# A Nanobody Against a BON Domain Protein: What Each Replacement Teaches

Our target is a BON domain-containing protein from Streptomyces, shown here as a sequence that may be just one domain of it.

Target sequence: MPAPNSAPRIVSRADLLKVFLRTDEELATEIRRTVVERLFPLSHEAVKVTVTEGIATLTGQVRDSHLLGMAERLTHSVEGIVQVHCQLETPTSP

Starting nanobody, numbered sequentially from its first residue: DVQLVESGGGLVQPGGSLRLSCAASGDISSGYTLGWYRQAPGKQRELVATIFSDGKTNYADSVKGRFTISRDNAKNTVYLQMNSLRPEDTAVYYCNAFRISRGRPALDYWGQGTLVTVSS

Every structure here is a computer prediction, and the verdicts on binding are scores computed from those structures, not measurements.

## 1. K56D + I100L

The first mutant carries two replacements. Lys56, in CDR2, only grazes the target's Arg73, and here it becomes an aspartate. Ile100, in CDR3, lies against the target's Glu30, Thr34 and Val78, while its backbone hydrogen-bonds with the backbone of Glu79. It becomes leucine, a side chain of the same size and greasiness but a different shape.

The double mutant comes out behind the parent in the prediction, so the starting design stays our parent. The model finds no dependable placement for the mutant, which leaves us no new contacts to read. With two replacements made together, we can't yet say which one hurts.

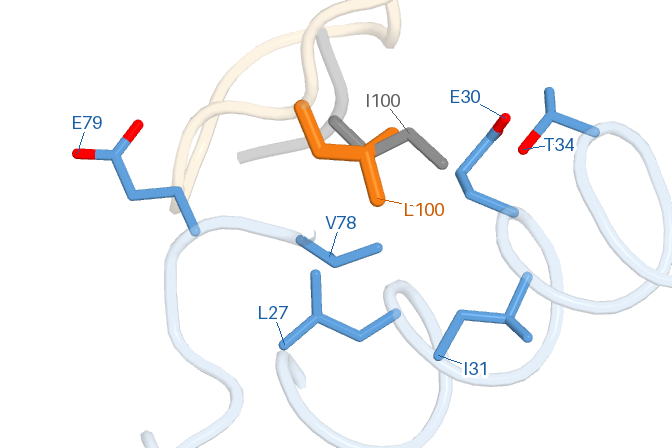
Close-up of I100L, laid onto the earlier design's pose, with the old side chain in gray, the new one in orange and target residues including Glu30, Thr34 and Val78 in blue. In every panel, a dashed line is a polar contact in that particular model; the text counts only contacts that most of the models share.

## 2. I100L

Now the leucine goes in alone, with Lys56 left in place. Ile100 still has the contacts we just met: Glu30, Thr34 and Val78 through its side chain, Glu79 through its backbone.

This single mutant is also predicted to diminish binding, and the parent is unchanged. So the leucine is enough to cause a loss by itself, though that doesn't clear K56D. Again the predicted pose is too uncertain to show new contacts. A likely reason is fit: leucine matches isoleucine in size and polarity, so shape is the main thing left to differ.

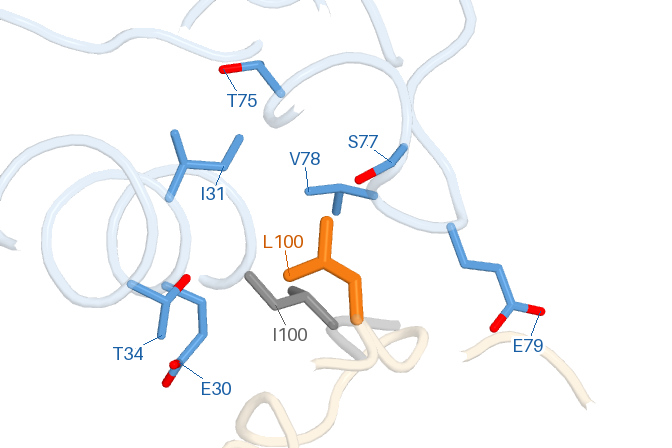
Close-up of I100L, laid onto the earlier design's pose, with the target's Glu30, Ile31, Thr34 and Val78 among the residues drawn.

## 3. F98L + G103M

Both replacements are in CDR3. Phe98 rests on the target's Leu74, and becomes a smaller leucine. Gly103, which has no side chain and comes only lightly near the target's Thr23, becomes methionine.

The prediction puts this mutant ahead, and it becomes the new parent with both replacements aboard. Leu98 now sits against the target's Thr34, and Met103 reaches Leu21. Next door, the binder's Arg102 gains two hydrogen bonds to the backbone of the target's Arg22, one from its own backbone and one from its side chain. There is a price: Ile100 and Ala106 both lose their contact with Glu30. Met103 probably helps by offering a nonpolar side chain where there was none, but the two replacements arrive together and the credit can't be divided.

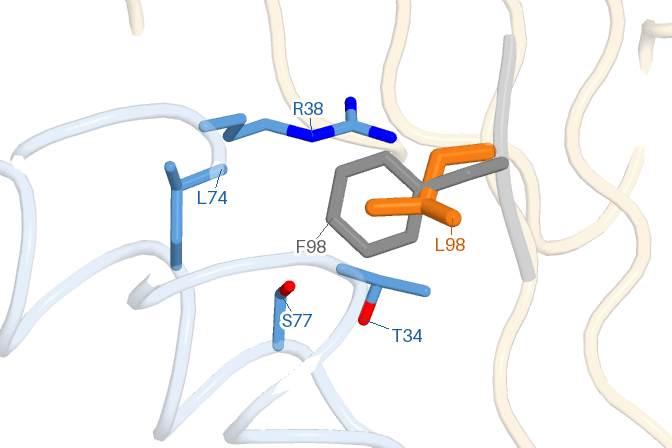
Close-up of F98L, with the target's Thr34, Arg38, Leu74 and Ser77 drawn.

## 4. T33I

Thr33, in CDR1, hydrogen-bonds to the target's Ser77. The replacement is isoleucine, which is similarly branched but can't make that bond through its side chain.

In the prediction it's a tie, and the parent stays. Ile33 gives up Ser77 and settles on the target's Leu74 instead. Leu98 gains a contact with the target's Arg38, while residues 100, 101 and 102 each lose a contact with the target's Glu79 or Arg22. The plausible reading is a trade, one polar contact for one greasy contact, with little net effect.

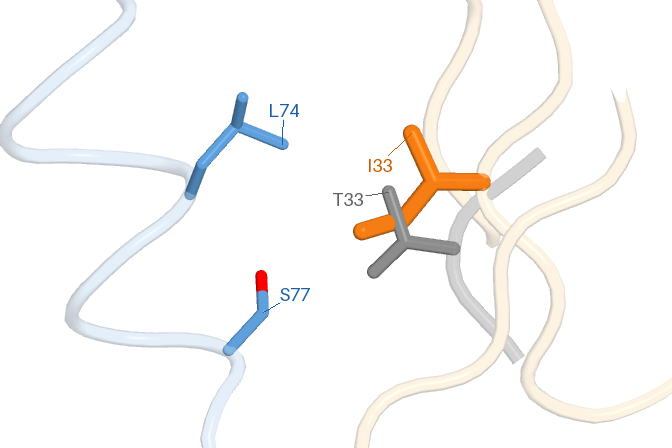
Close-up of T33I, with the target's Leu74 and Ser77 drawn.

## 5. D54Y

Asp54, in CDR2, forms a salt bridge with the target's Arg73. Tyrosine is bigger and aromatic, and it carries no charge.

The mutant is predicted to destabilize the complex badly, and we keep the parent. The model can't settle on a trustworthy pose, so there is no new contact to describe. The likely reason is charge: tyrosine can't replace the negative partner that Arg73 had.

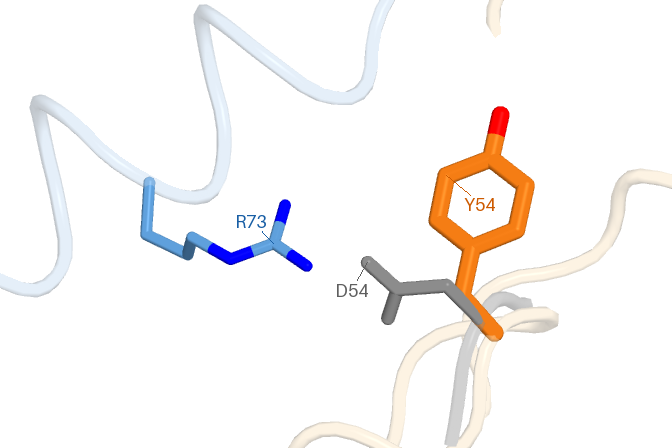
Close-up of D54Y, laid onto the earlier design's pose, with the target's Arg73 drawn.

## 6. R102T + P105D

Here are two more CDR3 replacements. Arg102 is one of the busiest residues in the parent: it covers the target's Leu21 and Leu27, bonds to the backbone of Arg22, and forms a salt bridge with Asp24. It becomes the short, uncharged threonine. Pro105, just brushing Arg22, becomes aspartate.

The result is a large predicted loss, and the parent holds. No reliable interface comes out of the model. Threonine is too short and neutral to replace all that arginine does, which may explain part of the drop, but Pro105 changes too and nothing here separates the two.

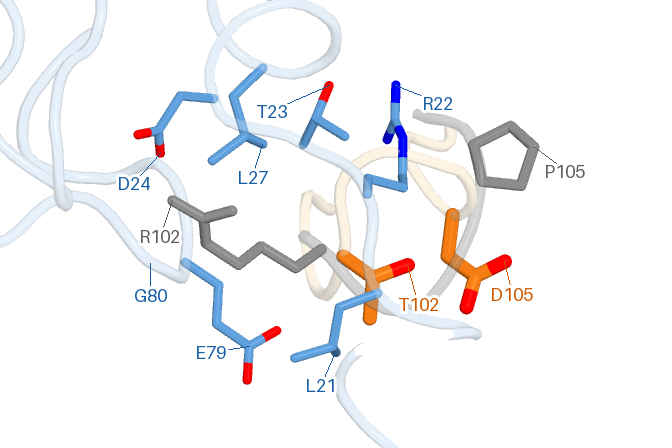
Close-up of R102T + P105D, laid onto the earlier design's pose, with the target's Leu21, Arg22, Asp24 and Leu27 among the residues drawn.

## 7. R104Y

Arg104, in CDR3, hydrogen-bonds to the target's Arg22 through its own backbone. The side chain changes from a charged arginine to an aromatic tyrosine.

Predicted binding doesn't move, and the parent remains. Tyr104 makes the same backbone bond, which makes sense, since a backbone bond need not depend on the side chain. Around it, the binder's Arg99 gains a salt bridge with the target's Glu79 and Asp108 gains one with the target's Arg33, while Met103 loses Leu21.

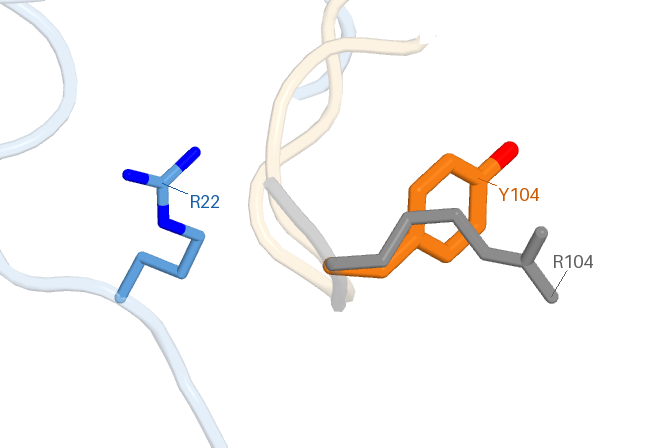
Close-up of R104Y, with the target's Arg22 drawn.

## 8. N58E

Asn58, in CDR2, lies on the target's Met70. Glutamate is slightly longer and brings a negative charge.

This mutant is predicted to boost binding, and it becomes the new parent. Glu58 keeps its place on Met70 and adds a salt bridge with the target's Arg73. The binder's Arg99 also picks up a salt bridge with Glu79. The added negative charge near Arg73 is the likely source of the gain.

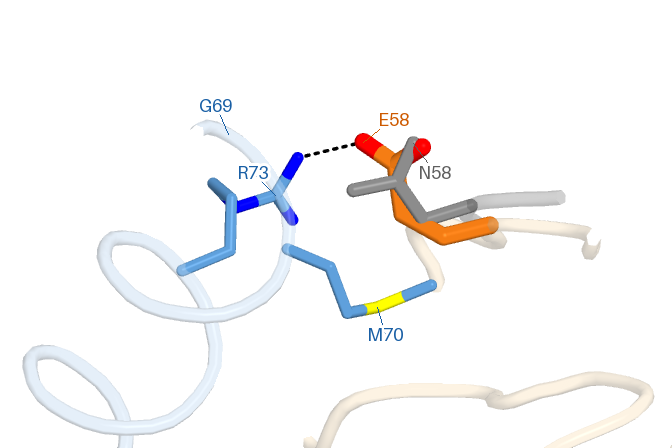
Close-up of N58E, with the target's Gly69, Met70 and Arg73 drawn.

## 9. T57A

Thr57 sits in CDR2 beside the residue we just changed, but it has no lasting contact with the target. Alanine trims it down.

The two designs come out level in the prediction, so the parent stays. Ala57 has no steady contact either. A side chain that isn't touching the target probably has little to lose by shrinking.

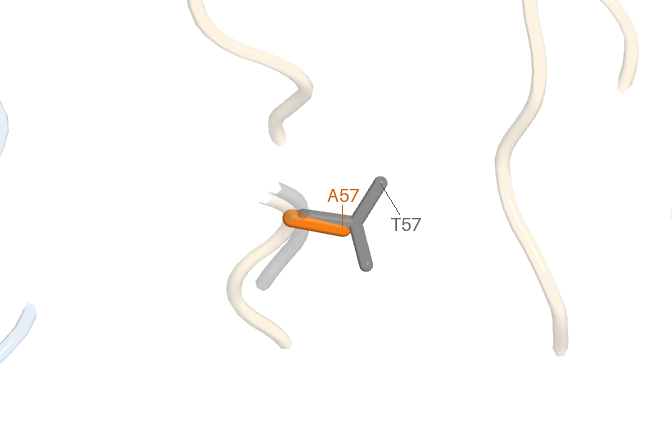
Close-up of T57A, with no target residue close enough to be drawn.

## 10. I100L

We return to a replacement we've already seen, in a changed parent. Ile100 now touches the target's Thr34 and Val78, and keeps its backbone pairing with Glu79. Would you expect leucine to behave as before?

This time the mutant comes out ahead in the prediction, and leucine is carried forward. Leu100 touches Glu30 and Ile31 as well as Thr34 and Val78, with the backbone pairing intact. Ser101 gains a hydrogen bond to Glu79, and Arg102 gains a backbone bond to Glu79 and a contact with Gly80. In exchange, Arg99 loses its salt bridge with Glu79, and Arg102's side chain lets go of Arg22's backbone. The wider nonpolar contact probably helps. Since the first attempt, residues 58, 98 and 103 have all changed, and the contacts don't show which of them makes leucine welcome.

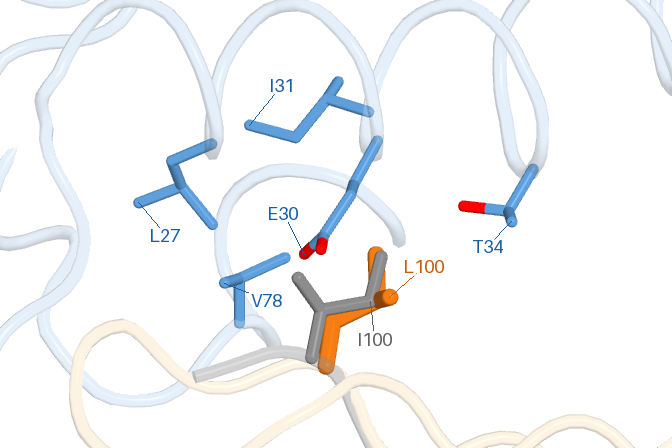
Close-up of I100L, with the target's Leu27, Glu30, Ile31, Thr34 and Val78 drawn.

## 11. F52L

Phe52, in CDR2, covers the target's Arg73, Leu74 and Ser77. Leucine is also nonpolar, but smaller and not aromatic.

There is no predicted change, and phenylalanine stays in the parent. Leu52 touches the same three residues. Elsewhere, Leu100 loses Thr34 and Arg104 loses its backbone bond to Arg22. The spot seems to ask for a nonpolar side chain more than for an aromatic ring.

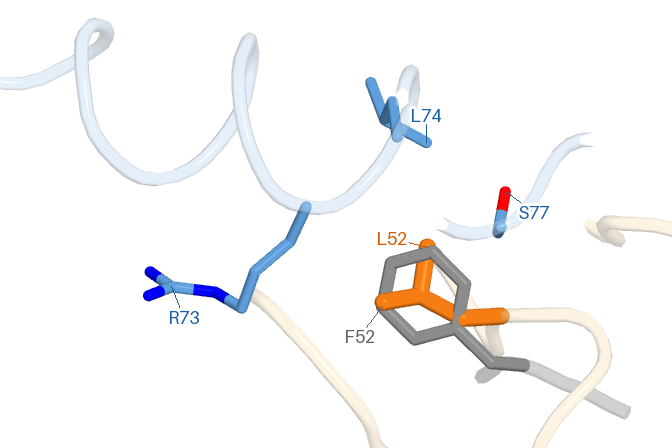
Close-up of F52L, with the target's Arg73, Leu74 and Ser77 drawn.

## 12. L100D

Leu100, our recent arrival, touches Glu30, Ile31, Thr34 and Val78 on the target. Now it becomes aspartate, which is shorter and negatively charged.

A steep predicted loss follows, and the parent keeps its leucine. The model offers no pose we can rely on. Aspartate would give up nonpolar contact and bring a negative charge close to the target's own Glu30, a likely reason for the drop.

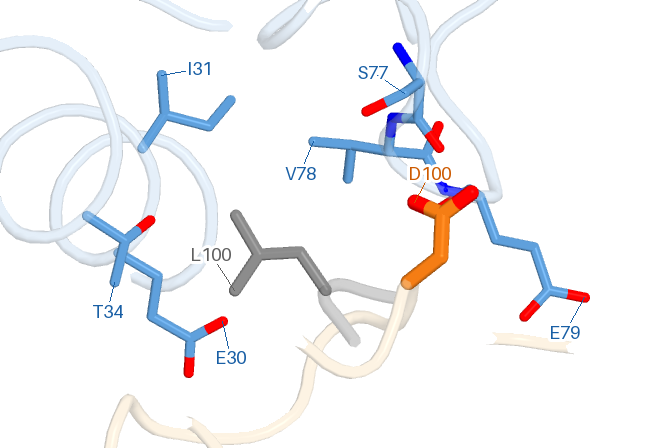
Close-up of L100D, laid onto the earlier design's pose, with the target's Glu30, Ile31, Thr34 and Val78 among the residues drawn.

## 13. D108L

Asp108, near the end of CDR3, forms a salt bridge with the target's Arg38. Leucine is of similar size but nonpolar.

Predicted binding falls sharply, and the parent is retained. No firm set of contacts emerges. The simplest inference is that Arg38 loses its negatively charged partner.

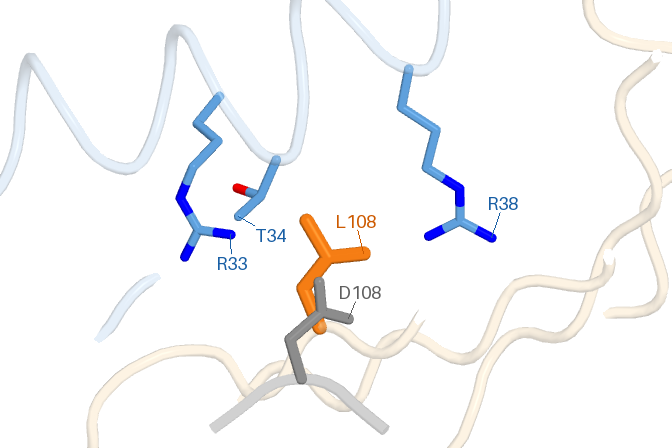
Close-up of D108L, with the target's Arg33, Thr34 and Arg38 drawn.

## 14. K56D

This is the other half of our first mutant, now tried alone. Lys56 lies against the target's Arg73, positive beside positive. Aspartate reverses the charge.

The mutant is predicted to stabilize the complex, and it becomes the new parent. Asp56 forms a salt bridge with Arg73, and Met103 gains contact with Glu79. Arg102 loses its salt bridge with the target's Asp24, yet the design still gains overall. Swapping a like charge for an opposite one is the probable reason.

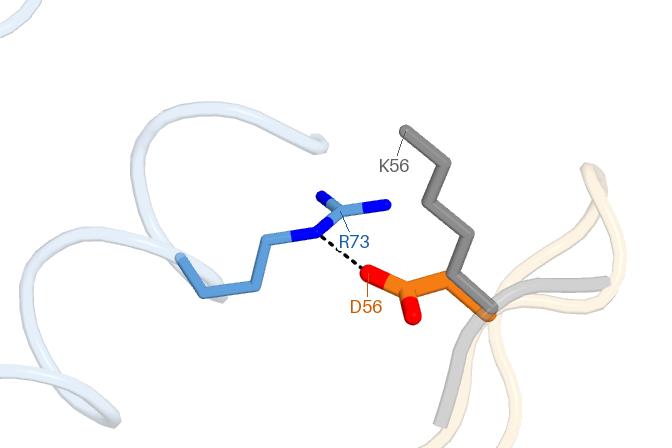
Close-up of K56D, with the target's Arg73 drawn.

## 15. D56R

The same position gets the opposite test. Asp56 holds its salt bridge with the target's Arg73, and arginine puts a positive charge back.

The prediction drops far behind the parent, so aspartate stays. Arg56 lies along Arg73, like charge against like, even as Glu58 forms a salt bridge with that same target residue. Repulsion is the likely culprit, and Glu58's new bridge doesn't make up for it.

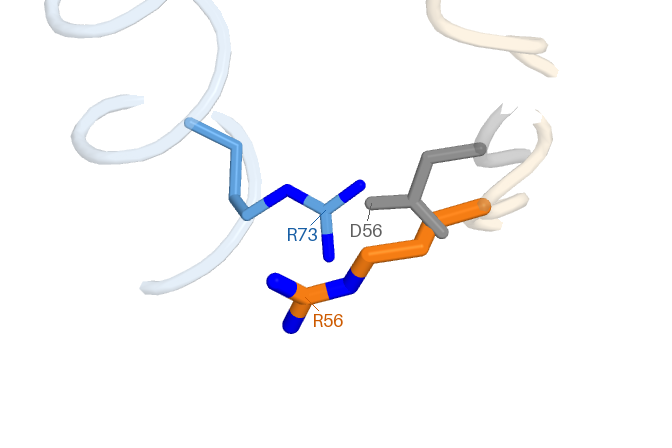
Close-up of D56R, with the target's Arg73 drawn.

## 16. L100R

Back to CDR3, where Leu100 covers Glu30, Ile31, Thr34 and Val78. Aspartate has been tried here; now comes arginine, long and positively charged.

The mutant is predicted to bind about as well as the parent, which stays as it is. Arg100 loses Ile31 but keeps Glu30, Thr34, Val78 and the backbone pairing with Glu79. Its side chain adds hydrogen bonds to Thr34, Ser77 and the backbone of Leu74. Ser101 and Met103 each lose a contact with Glu79. So charge alone doesn't rule out a residue here: arginine is long enough to keep much of the contact, and its charge is opposite to Glu30's.

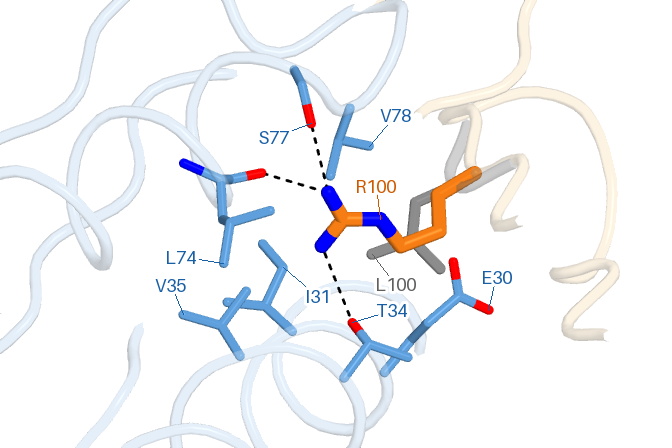
Close-up of L100R, with the target's Glu30, Ile31, Thr34, Leu74 and Ser77 among the residues drawn.

## 17. L98D

Leu98, in CDR3, rests on the target's Thr34. Aspartate is smaller and charged, and the target's Arg38 is nearby.

It's a large predicted loss, and the parent stands. Asp98 makes only slight contact with Thr34 and Arg38, and no salt bridge appears. Arg102 regains its bridge with the target's Asp24 but loses Glu53. Giving up a nonpolar contact without gaining a firm charged one probably explains the fall.

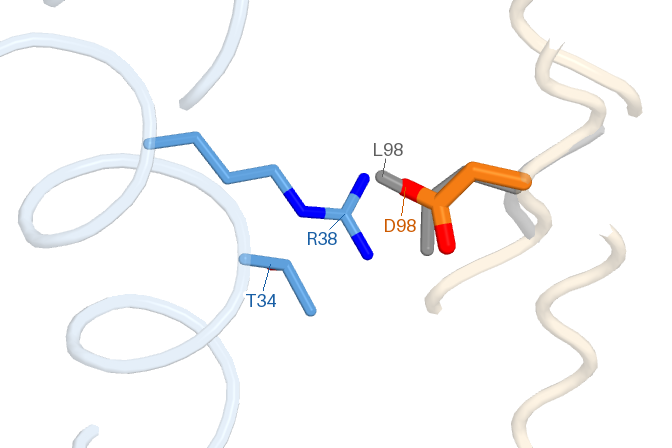
Close-up of L98D, with the target's Thr34 and Arg38 drawn.

## 18. D108S

Asp108 still pairs with the target's Arg38. Leucine has been tried here; serine is small and polar, but uncharged.

The complex is again predicted to be strongly destabilized, and aspartate is kept. The new contacts can't be read with any confidence. Serine is polar and leucine is not, yet both fall far behind, which points to the missing negative charge.

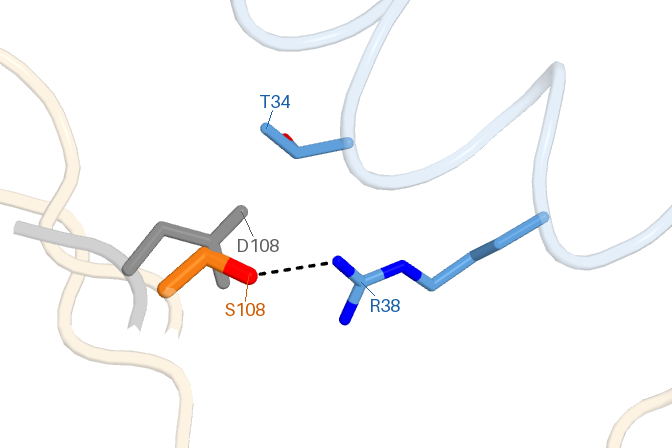
Close-up of D108S, with the target's Thr34 and Arg38 drawn.

## 19. Y59K

Tyr59, at the edge of CDR2, makes slight contact with the target's Met70. Lysine swaps the aromatic ring for a flexible, positively charged chain.

The prediction shows no real difference, and tyrosine stays. Lys59 touches Met70 just as lightly, while Asp61 loses its contact with the target's His66. A side chain with so little contact probably has little influence.

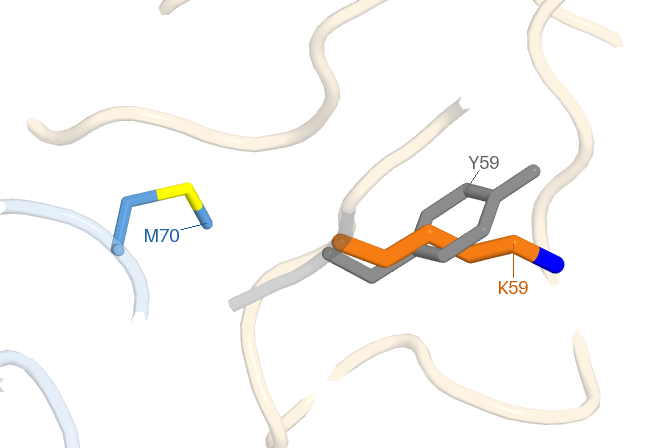
Close-up of Y59K, with the target's Met70 drawn.

## The best design

The overall best is the mutant from the fourteenth trial, which carries F98L + G103M + N58E + I100L + K56D. It is predicted to bind far better than the starting nanobody.

Final nanobody sequence: DVQLVESGGGLVQPGGSLRLSCAASGDISSGYTLGWYRQAPGKQRELVATIFSDGDTEYADSVKGRFTISRDNAKNTVYLQMNSLRPEDTAVYYCNALRLSRMRPALDYWGQGTLVTVSS

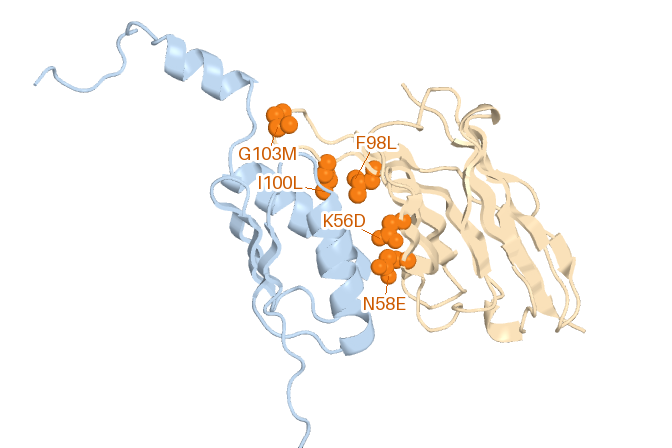
The whole final complex, with the target in pale blue, the binder in pale orange and the side chains that differ from the start as orange spheres.

## What this target wants from a binder

The predictions favor negative charge facing the target's two key arginines. For Arg38, that means Asp108: both uncharged replacements fall far behind. For Arg73, it means Asp54 and Asp56, with Glu58 close by on Met70. Avoid a positive charge at 56, and avoid tyrosine at 54.

Between those arginines, the predictions favor side chains that can cover the surface. At 100, leucine does well in the later parent but not in the original one, arginine matches it, and aspartate fails badly. At 98, leucine belongs to a winning pair and aspartate is a large loss. Methionine at 103 shares that pair's credit, so its own value remains unproven. At 52, phenylalanine and leucine serve equally well.

Arg102 makes many contacts, but it was only tested together with Pro105, so keeping both is the cautious choice. Positions 33, 57, 59 and 104 tolerate the single replacements tried, which makes them reasonable places to vary for other reasons.

The broadest lesson is to match charge first, then fill the nonpolar surface, and to retest a failed replacement once its surroundings have changed.